# Mutating a minibinder against a 2Fe-2S ferredoxin-type domain

The starting design was a 68-residue minibinder that laid its first and third helices against a surface made mostly of loops. That surface belonged to the 2Fe-2S ferredoxin-type domain of the heme-dependent oxidative N-demethylase beta subunit from Ectopseudomonas mendocina.

Target: FRVELARSGQQLEVAADESLLEALEAAGVEVPNLCRGGVCGQCQTPWLKGDVEHRDHFLSANERTSSLMPCVSRGCGSPILLDL

Starting binder: STREWRRRLLSLLIELIIESQKSPDKKRVFLKYRSKMINLAKESGVSSKGYRLLEKALSRMYDKIMNQ

Predicted structure:
């Protein structure tokens, strides 16, 4: 799936076999992280636009309306816009 | 290694979540697992940045567990 970073204007493609977090790291984007398993909240990232499949076990329903955990969550085919 | 440290930490976080749901004394469960995670960080040689991230995660986890 495709990702656009709102603050930098950078664009990424996330492969099916990599996480959004891994793709961000490969592009040189620093995202705080710890467990990389969707349970600690440290990678929580604001998301502005696009369809997201939330796979975390940490964020509340309200938090998921405006953020995602890139260590486990993914876009659903349409491009997503991150507040990075 | 970093991969082993993260794997063991993830296991402890999952156990904390599960055990806090079973126990009427959620604070005691949290403190038990906090101690285990701090000891794991020490034996794994975690950097100062790693400790700060761990403390932040524990603070957020405490709030979520105690405000369920």

All structures and binding outcomes here were predicted by computation, not measured.

On binder helix 1, Arg6, Leu9, Leu10, Leu13 and Ile17 covered the target loop from Leu34 to Val39. On helix 3, Leu54 met target Leu34, Lys56 and Ala57 rested on target Gln42, and Arg60, Met61 and Lys64 gathered around target Phe58. Each step was compared with the parent, meaning the best design up to that point.

## Step 1: W5E+L53Q+A57T

Binder Trp5 grazed target Leu34, Leu53 brushed target Pro32, Asn33, Leu34 and Gln42, and Ala57 sat against that glutamine. Making all three more polar was predicted to diminish binding. The pose was too uncertain to show which mutation was responsible.

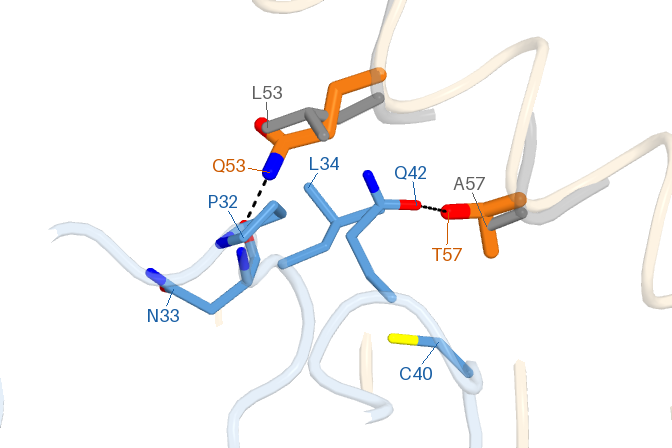
A57T and L53Q near target Pro32, Asn33, Leu34, Cys40 and Gln42, with old side chains gray, new ones orange and target residues blue. Throughout, dashed lines are the polar contacts of just the one model drawn; the text counts only contacts that most of the models share.

## Step 2: R6V

Binder Arg6 lay against target Arg36, bringing two positive charges together. Valine was predicted to be harmful. No reliable pose emerged, but the long side chain may have contributed more than the repulsion cost.

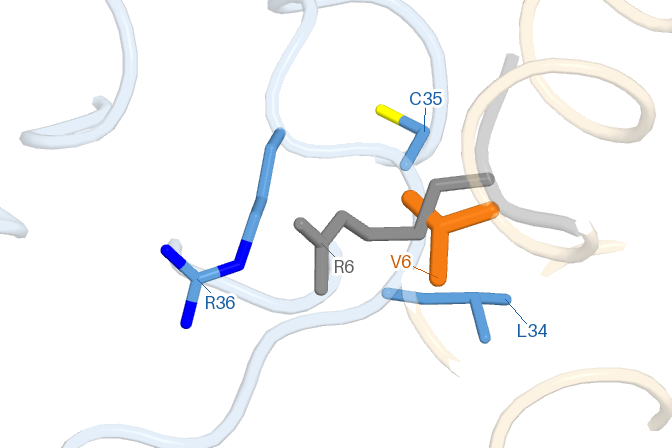
R6V beside target Leu34, Cys35 and Arg36.

## Step 3: R6W

The same binder arginine, next to target Arg36, became a bulky aromatic. This was predicted to destabilize the complex. The pose was again uncertain, though the result suggested that size alone could not replace arginine.

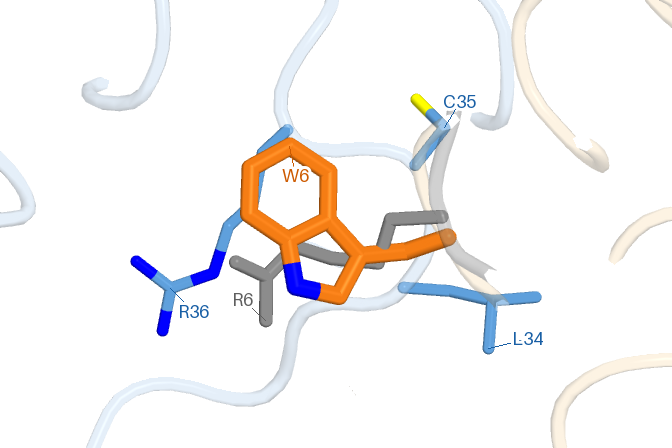
R6W beside target Leu34, Cys35 and Arg36.

## Step 4: K56T+A57Q

Binder Lys56 and Ala57 both leaned on target Gln42. Shortening one and lengthening the other was predicted to diminish binding sharply. Glutamine may have been too large for the space, but there was no dependable pose to check.

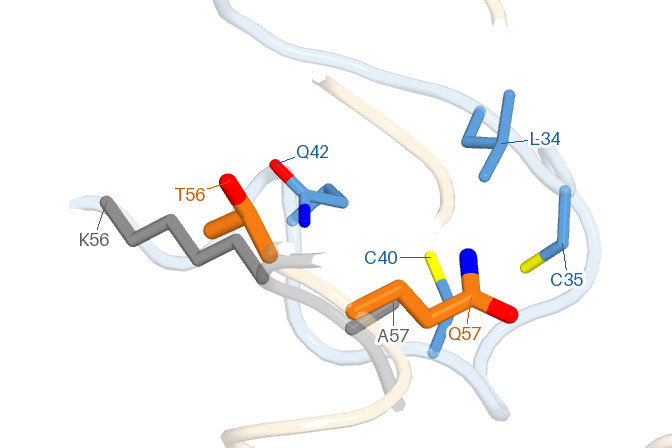
A57Q and K56T with target Leu34, Cys35, Cys40 and Gln42.

## Step 5: A57Q+K64F

Binder Ala57 touched target Gln42, while Lys64 lay on target Phe58, hydrogen-bonded to its backbone and formed a salt bridge with target Glu63. The pair of mutations was predicted to be very harmful. No trustworthy pose resulted. Sharing A57Q with step 4 made it a suspect, though it was never tested alone.

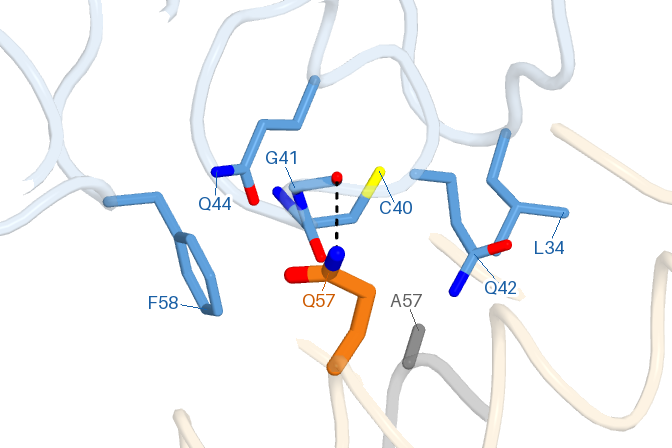
A57Q among target Leu34, Cys40, Gly41, Gln42, Gln44 and Phe58.

## Step 6: W5Y+K56D

Binder Trp5 skimmed target Leu34, and Lys56 rested on target Gln42. Their replacement was predicted to be harmless but no improvement, so the start remained the parent. Tyr5 stayed peripheral and Asp56 hydrogen-bonded to target Gln42, while binder Leu54 lost its packing against target Leu34. Gain and loss may have cancelled.

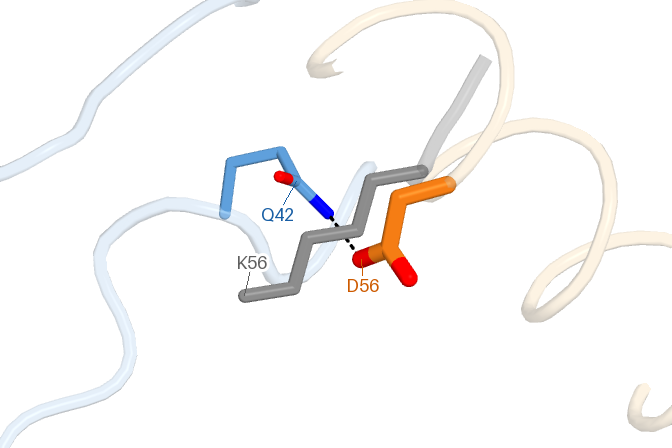
K56D next to target Gln42.

## Step 7: L13M+G50M

Binder Leu13 touched target Val39, and Gly50 had no consistent partner. Two methionines were predicted to boost binding, and this variant became the parent.

Met13 reached target Val39 and Cys40, and Met50 settled on target Leu34. Binder Arg6 also gained a hydrogen bond to that leucine's backbone, while Met61 left target Phe58. Broader hydrophobic coverage probably helped, though neither mutation could be credited separately.

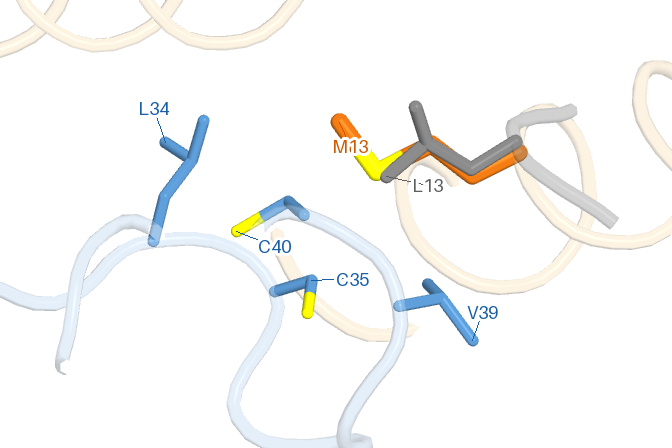
L13M with target Leu34, Cys35, Val39 and Cys40.

## Step 8: W5F+L53K+K56S

In this parent, Trp5 lay on target Leu34, Leu53 made only glancing contacts, and Lys56 met target Gln42. The triple mutation was predicted to stabilize the complex and was carried forward.

Lys53 hydrogen-bonded to the backbone of target Asn33 and lay along target Leu34, which Phe5 only grazed. Ser56 hydrogen-bonded to target Gln42, and binder Met61 picked up target Cys40. Together these gains plausibly outweighed the lighter contact at position 5.

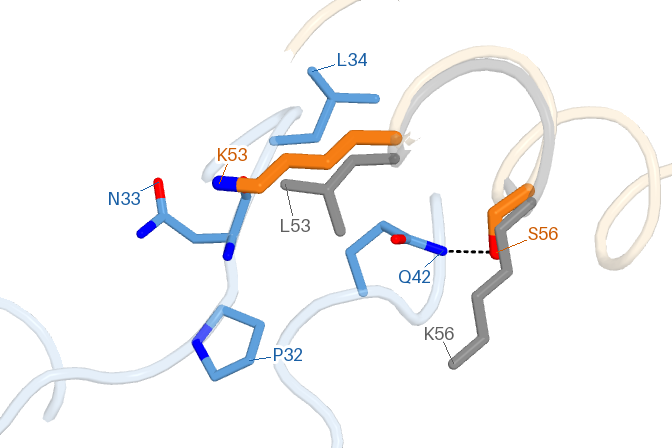
L53K and K56S with target Pro32, Asn33, Leu34 and Gln42.

## Step 9: K53T

Binder Lys53, which engaged target Asn33 and Leu34, became threonine. This was predicted to be helpful and gave the next parent. Thr53 gave up the backbone hydrogen bond but nestled against both Leu34 and Gln42 of the target, suggesting that a compact fit mattered more here.

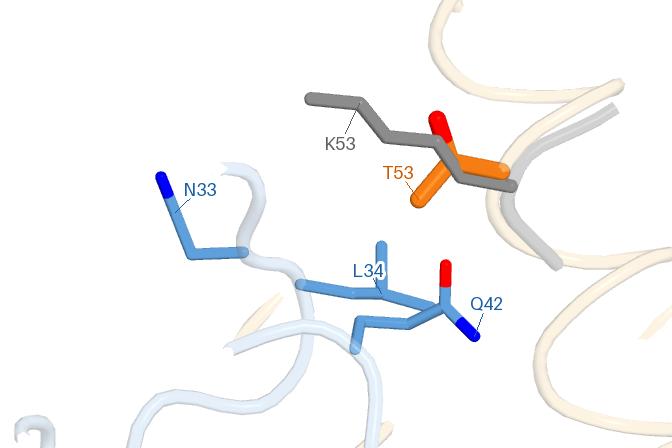
K53T near target Asn33, Leu34 and Gln42.

## Step 10: S56W

Binder Ser56 held a hydrogen bond to target Gln42. Tryptophan was predicted to diminish binding. The large ring hardly touched the glutamine, so it apparently removed a polar contact without supplying useful packing.

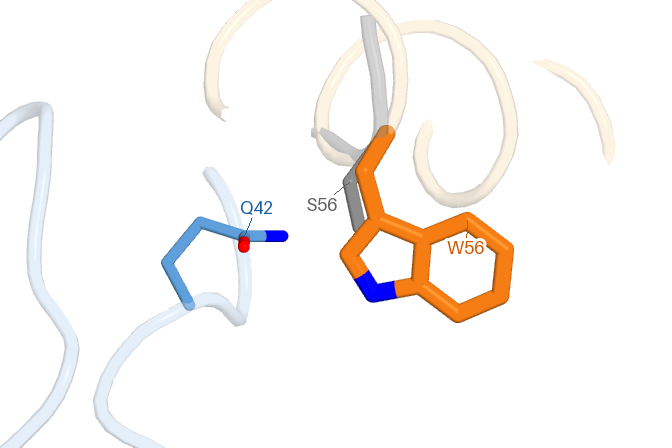
S56W next to target Gln42.

## Step 11: M13I+K64R

Binder Met13 spanned target Val39 and Cys40, and Lys64 engaged target Phe58 and Glu63. The two mutations were predicted to destabilize the complex greatly.

Arg64 kept both partners and added a hydrogen bond to the backbone of target Phe58. Ile13 and binder Met61 both lost target Cys40, and binder Arg60 lost its packing on target Gly41, although helix 1 gained contacts elsewhere. The shorter, branched isoleucine seemed the likelier cause, but was not isolated.

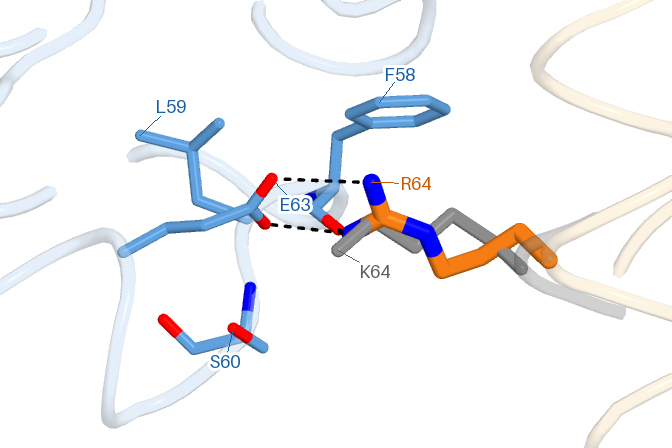
K64R with target Phe58, Leu59, Ser60 and Glu63.

## Step 12: F5L+S56K+M61V

Binder Phe5 brushed target Leu34, Ser56 bonded to target Gln42, and Met61 covered target Cys40. Changing all three was predicted to be harmful. None of the replacements made more than slight contact, and binder Lys64 lost its salt bridge. The cost probably reflected loosening at several points.

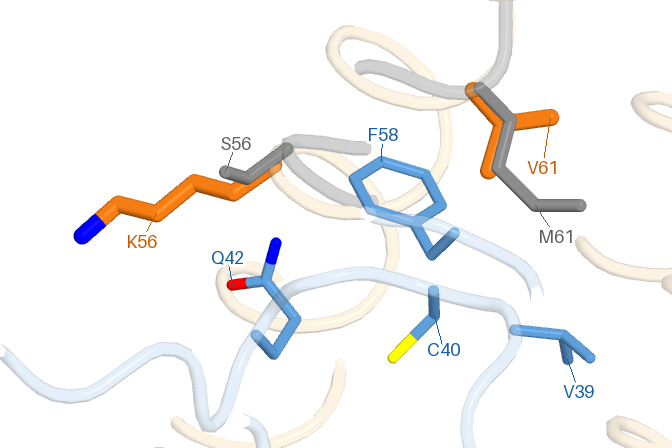
M61V and S56K with target Val39, Cys40, Gln42 and Phe58.

## Step 13: L9H

Binder Leu9 made a hydrophobic contact with target Leu34. Histidine was predicted to diminish binding severely.

His9 still touched target Leu34 and added Cys35, but binder Met61 shifted from target Cys40 to Phe58, and the salt bridge from binder Lys64 disappeared. Burying a polar ring may have been costly and disturbed how the helices sat.

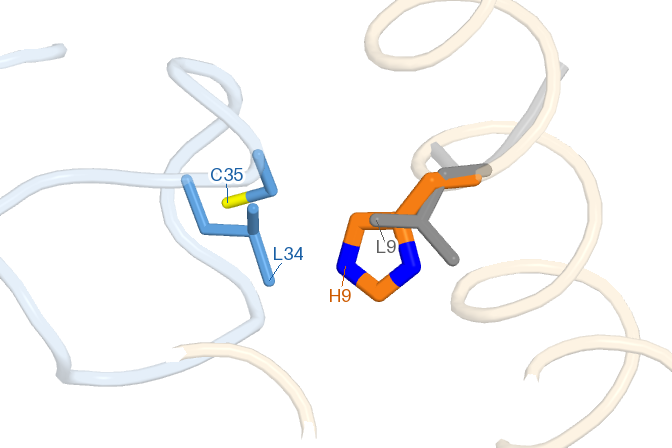
L9H beside target Leu34 and Cys35.

## Step 14: M13Q+S56L

Binder Met13 lay across target Val39 and Cys40, while Ser56 bonded to target Gln42. This combination was predicted to be strongly harmful. Of those target residues, Gln13 kept only Val39, and Leu56 merely grazed Gln42. Putting a polar group at a hydrophobic contact and a nonpolar one at a hydrogen bond may have hurt twice.

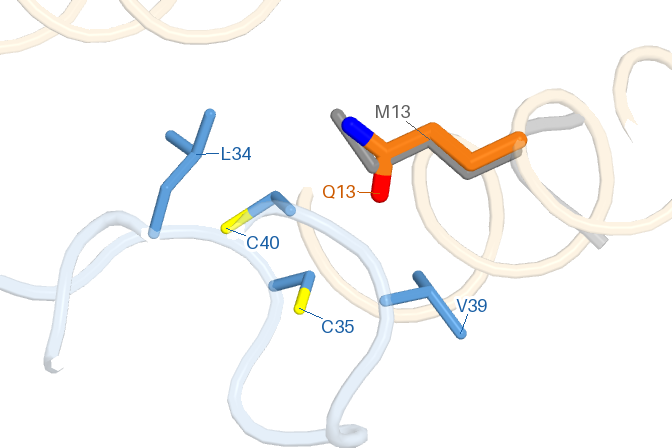
M13Q with target Leu34, Cys35, Val39 and Cys40.

## Step 15: A57T+R60M+K64F

Binder Ala57 sat against target Cys40 and Gln42. Binder Arg60 hydrogen-bonded to the target's Gly41 backbone and Gln44 and, like Lys64, contacted target Phe58 and Glu63. Replacing the three was predicted to destabilize the complex by a large margin.

Thr57 gained contacts, including a hydrogen bond to target Gln42, but Met60 and Phe64 offered only packing. Losing both salt bridges and the arginine's hydrogen bonds was the likely explanation.

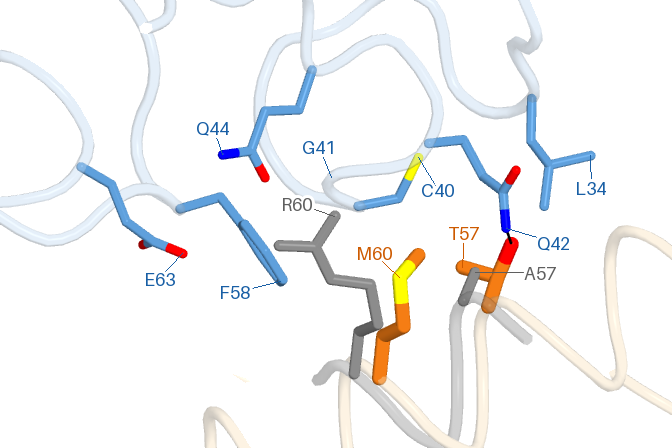
R60M and A57T among target Leu34, Cys40, Gly41, Gln42, Gln44, Phe58 and Glu63.

## Step 16: R6N+L54M

Binder Arg6 hydrogen-bonded to target Asn33 and the backbone of target Leu34, against which binder Leu54 rested. These mutations were predicted to diminish binding greatly. Asn6 and Met54 only skimmed the loop. Asparagine was probably too short to keep those bonds, though L54M may have shared the blame.

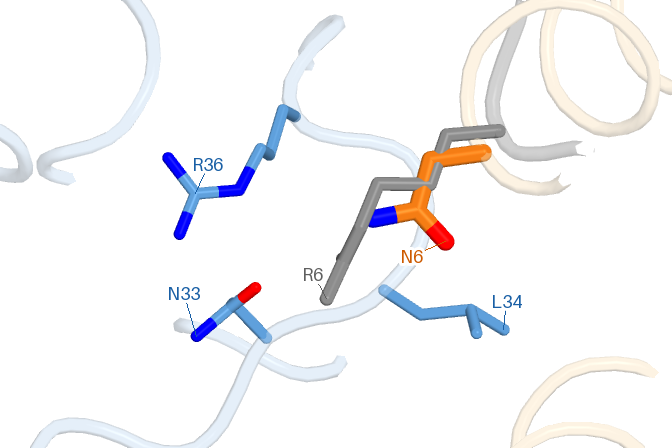
R6N near target Asn33, Leu34 and Arg36.

## The best design: W5F+L13M+G50M+L53T+K56S

The step 9 variant ranked highest. Its mutations together were predicted to boost binding greatly over the start, and its interface was modelled with confidence.

Final binder: STREFRRRLLSLMIELIIESQKSPDKKRVFLKYRSKMINLAKESGVSSKMYRTLESALSRMYDKIMNQ

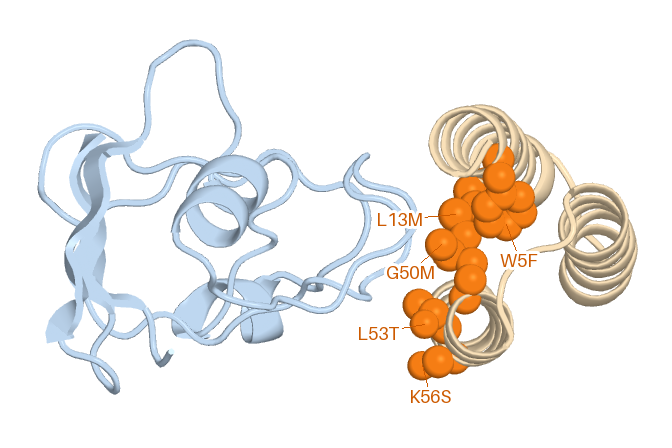
The whole final complex, with the target pale blue, the binder pale orange and side chains that differ from the start as orange spheres.

## What this target wants from a binder

The predictions favored hydrophobic cover over the target loop from Leu34 to Cys40. Binder Leu9, Met50 and Leu54 surrounded target Leu34, Leu10 covered target Cys35 and Gly37, and Ile17 met target Val39. Long, flexible methionines at binder positions 13 and 61 reached target Cys40.

Around target Gln42, they favored small binder side chains: Thr53 and Ala57 for close packing, and Ser56 for a hydrogen bond.

At the edges, they favored long basic residues. Binder Arg6 bonded to target Asn33 and Leu34 despite the nearby positive charge, Lys49 paired with target Glu30, and Arg60 and Lys64 paired with target Glu63 while lying against target Phe58.

Single mutations argued against valine or tryptophan at binder position 6, histidine at 9 and tryptophan at 56. Less directly, the predictions for combined mutations argued against replacing Met13 or Met61, enlarging Ala57, or removing the charges at binder positions 60 and 64.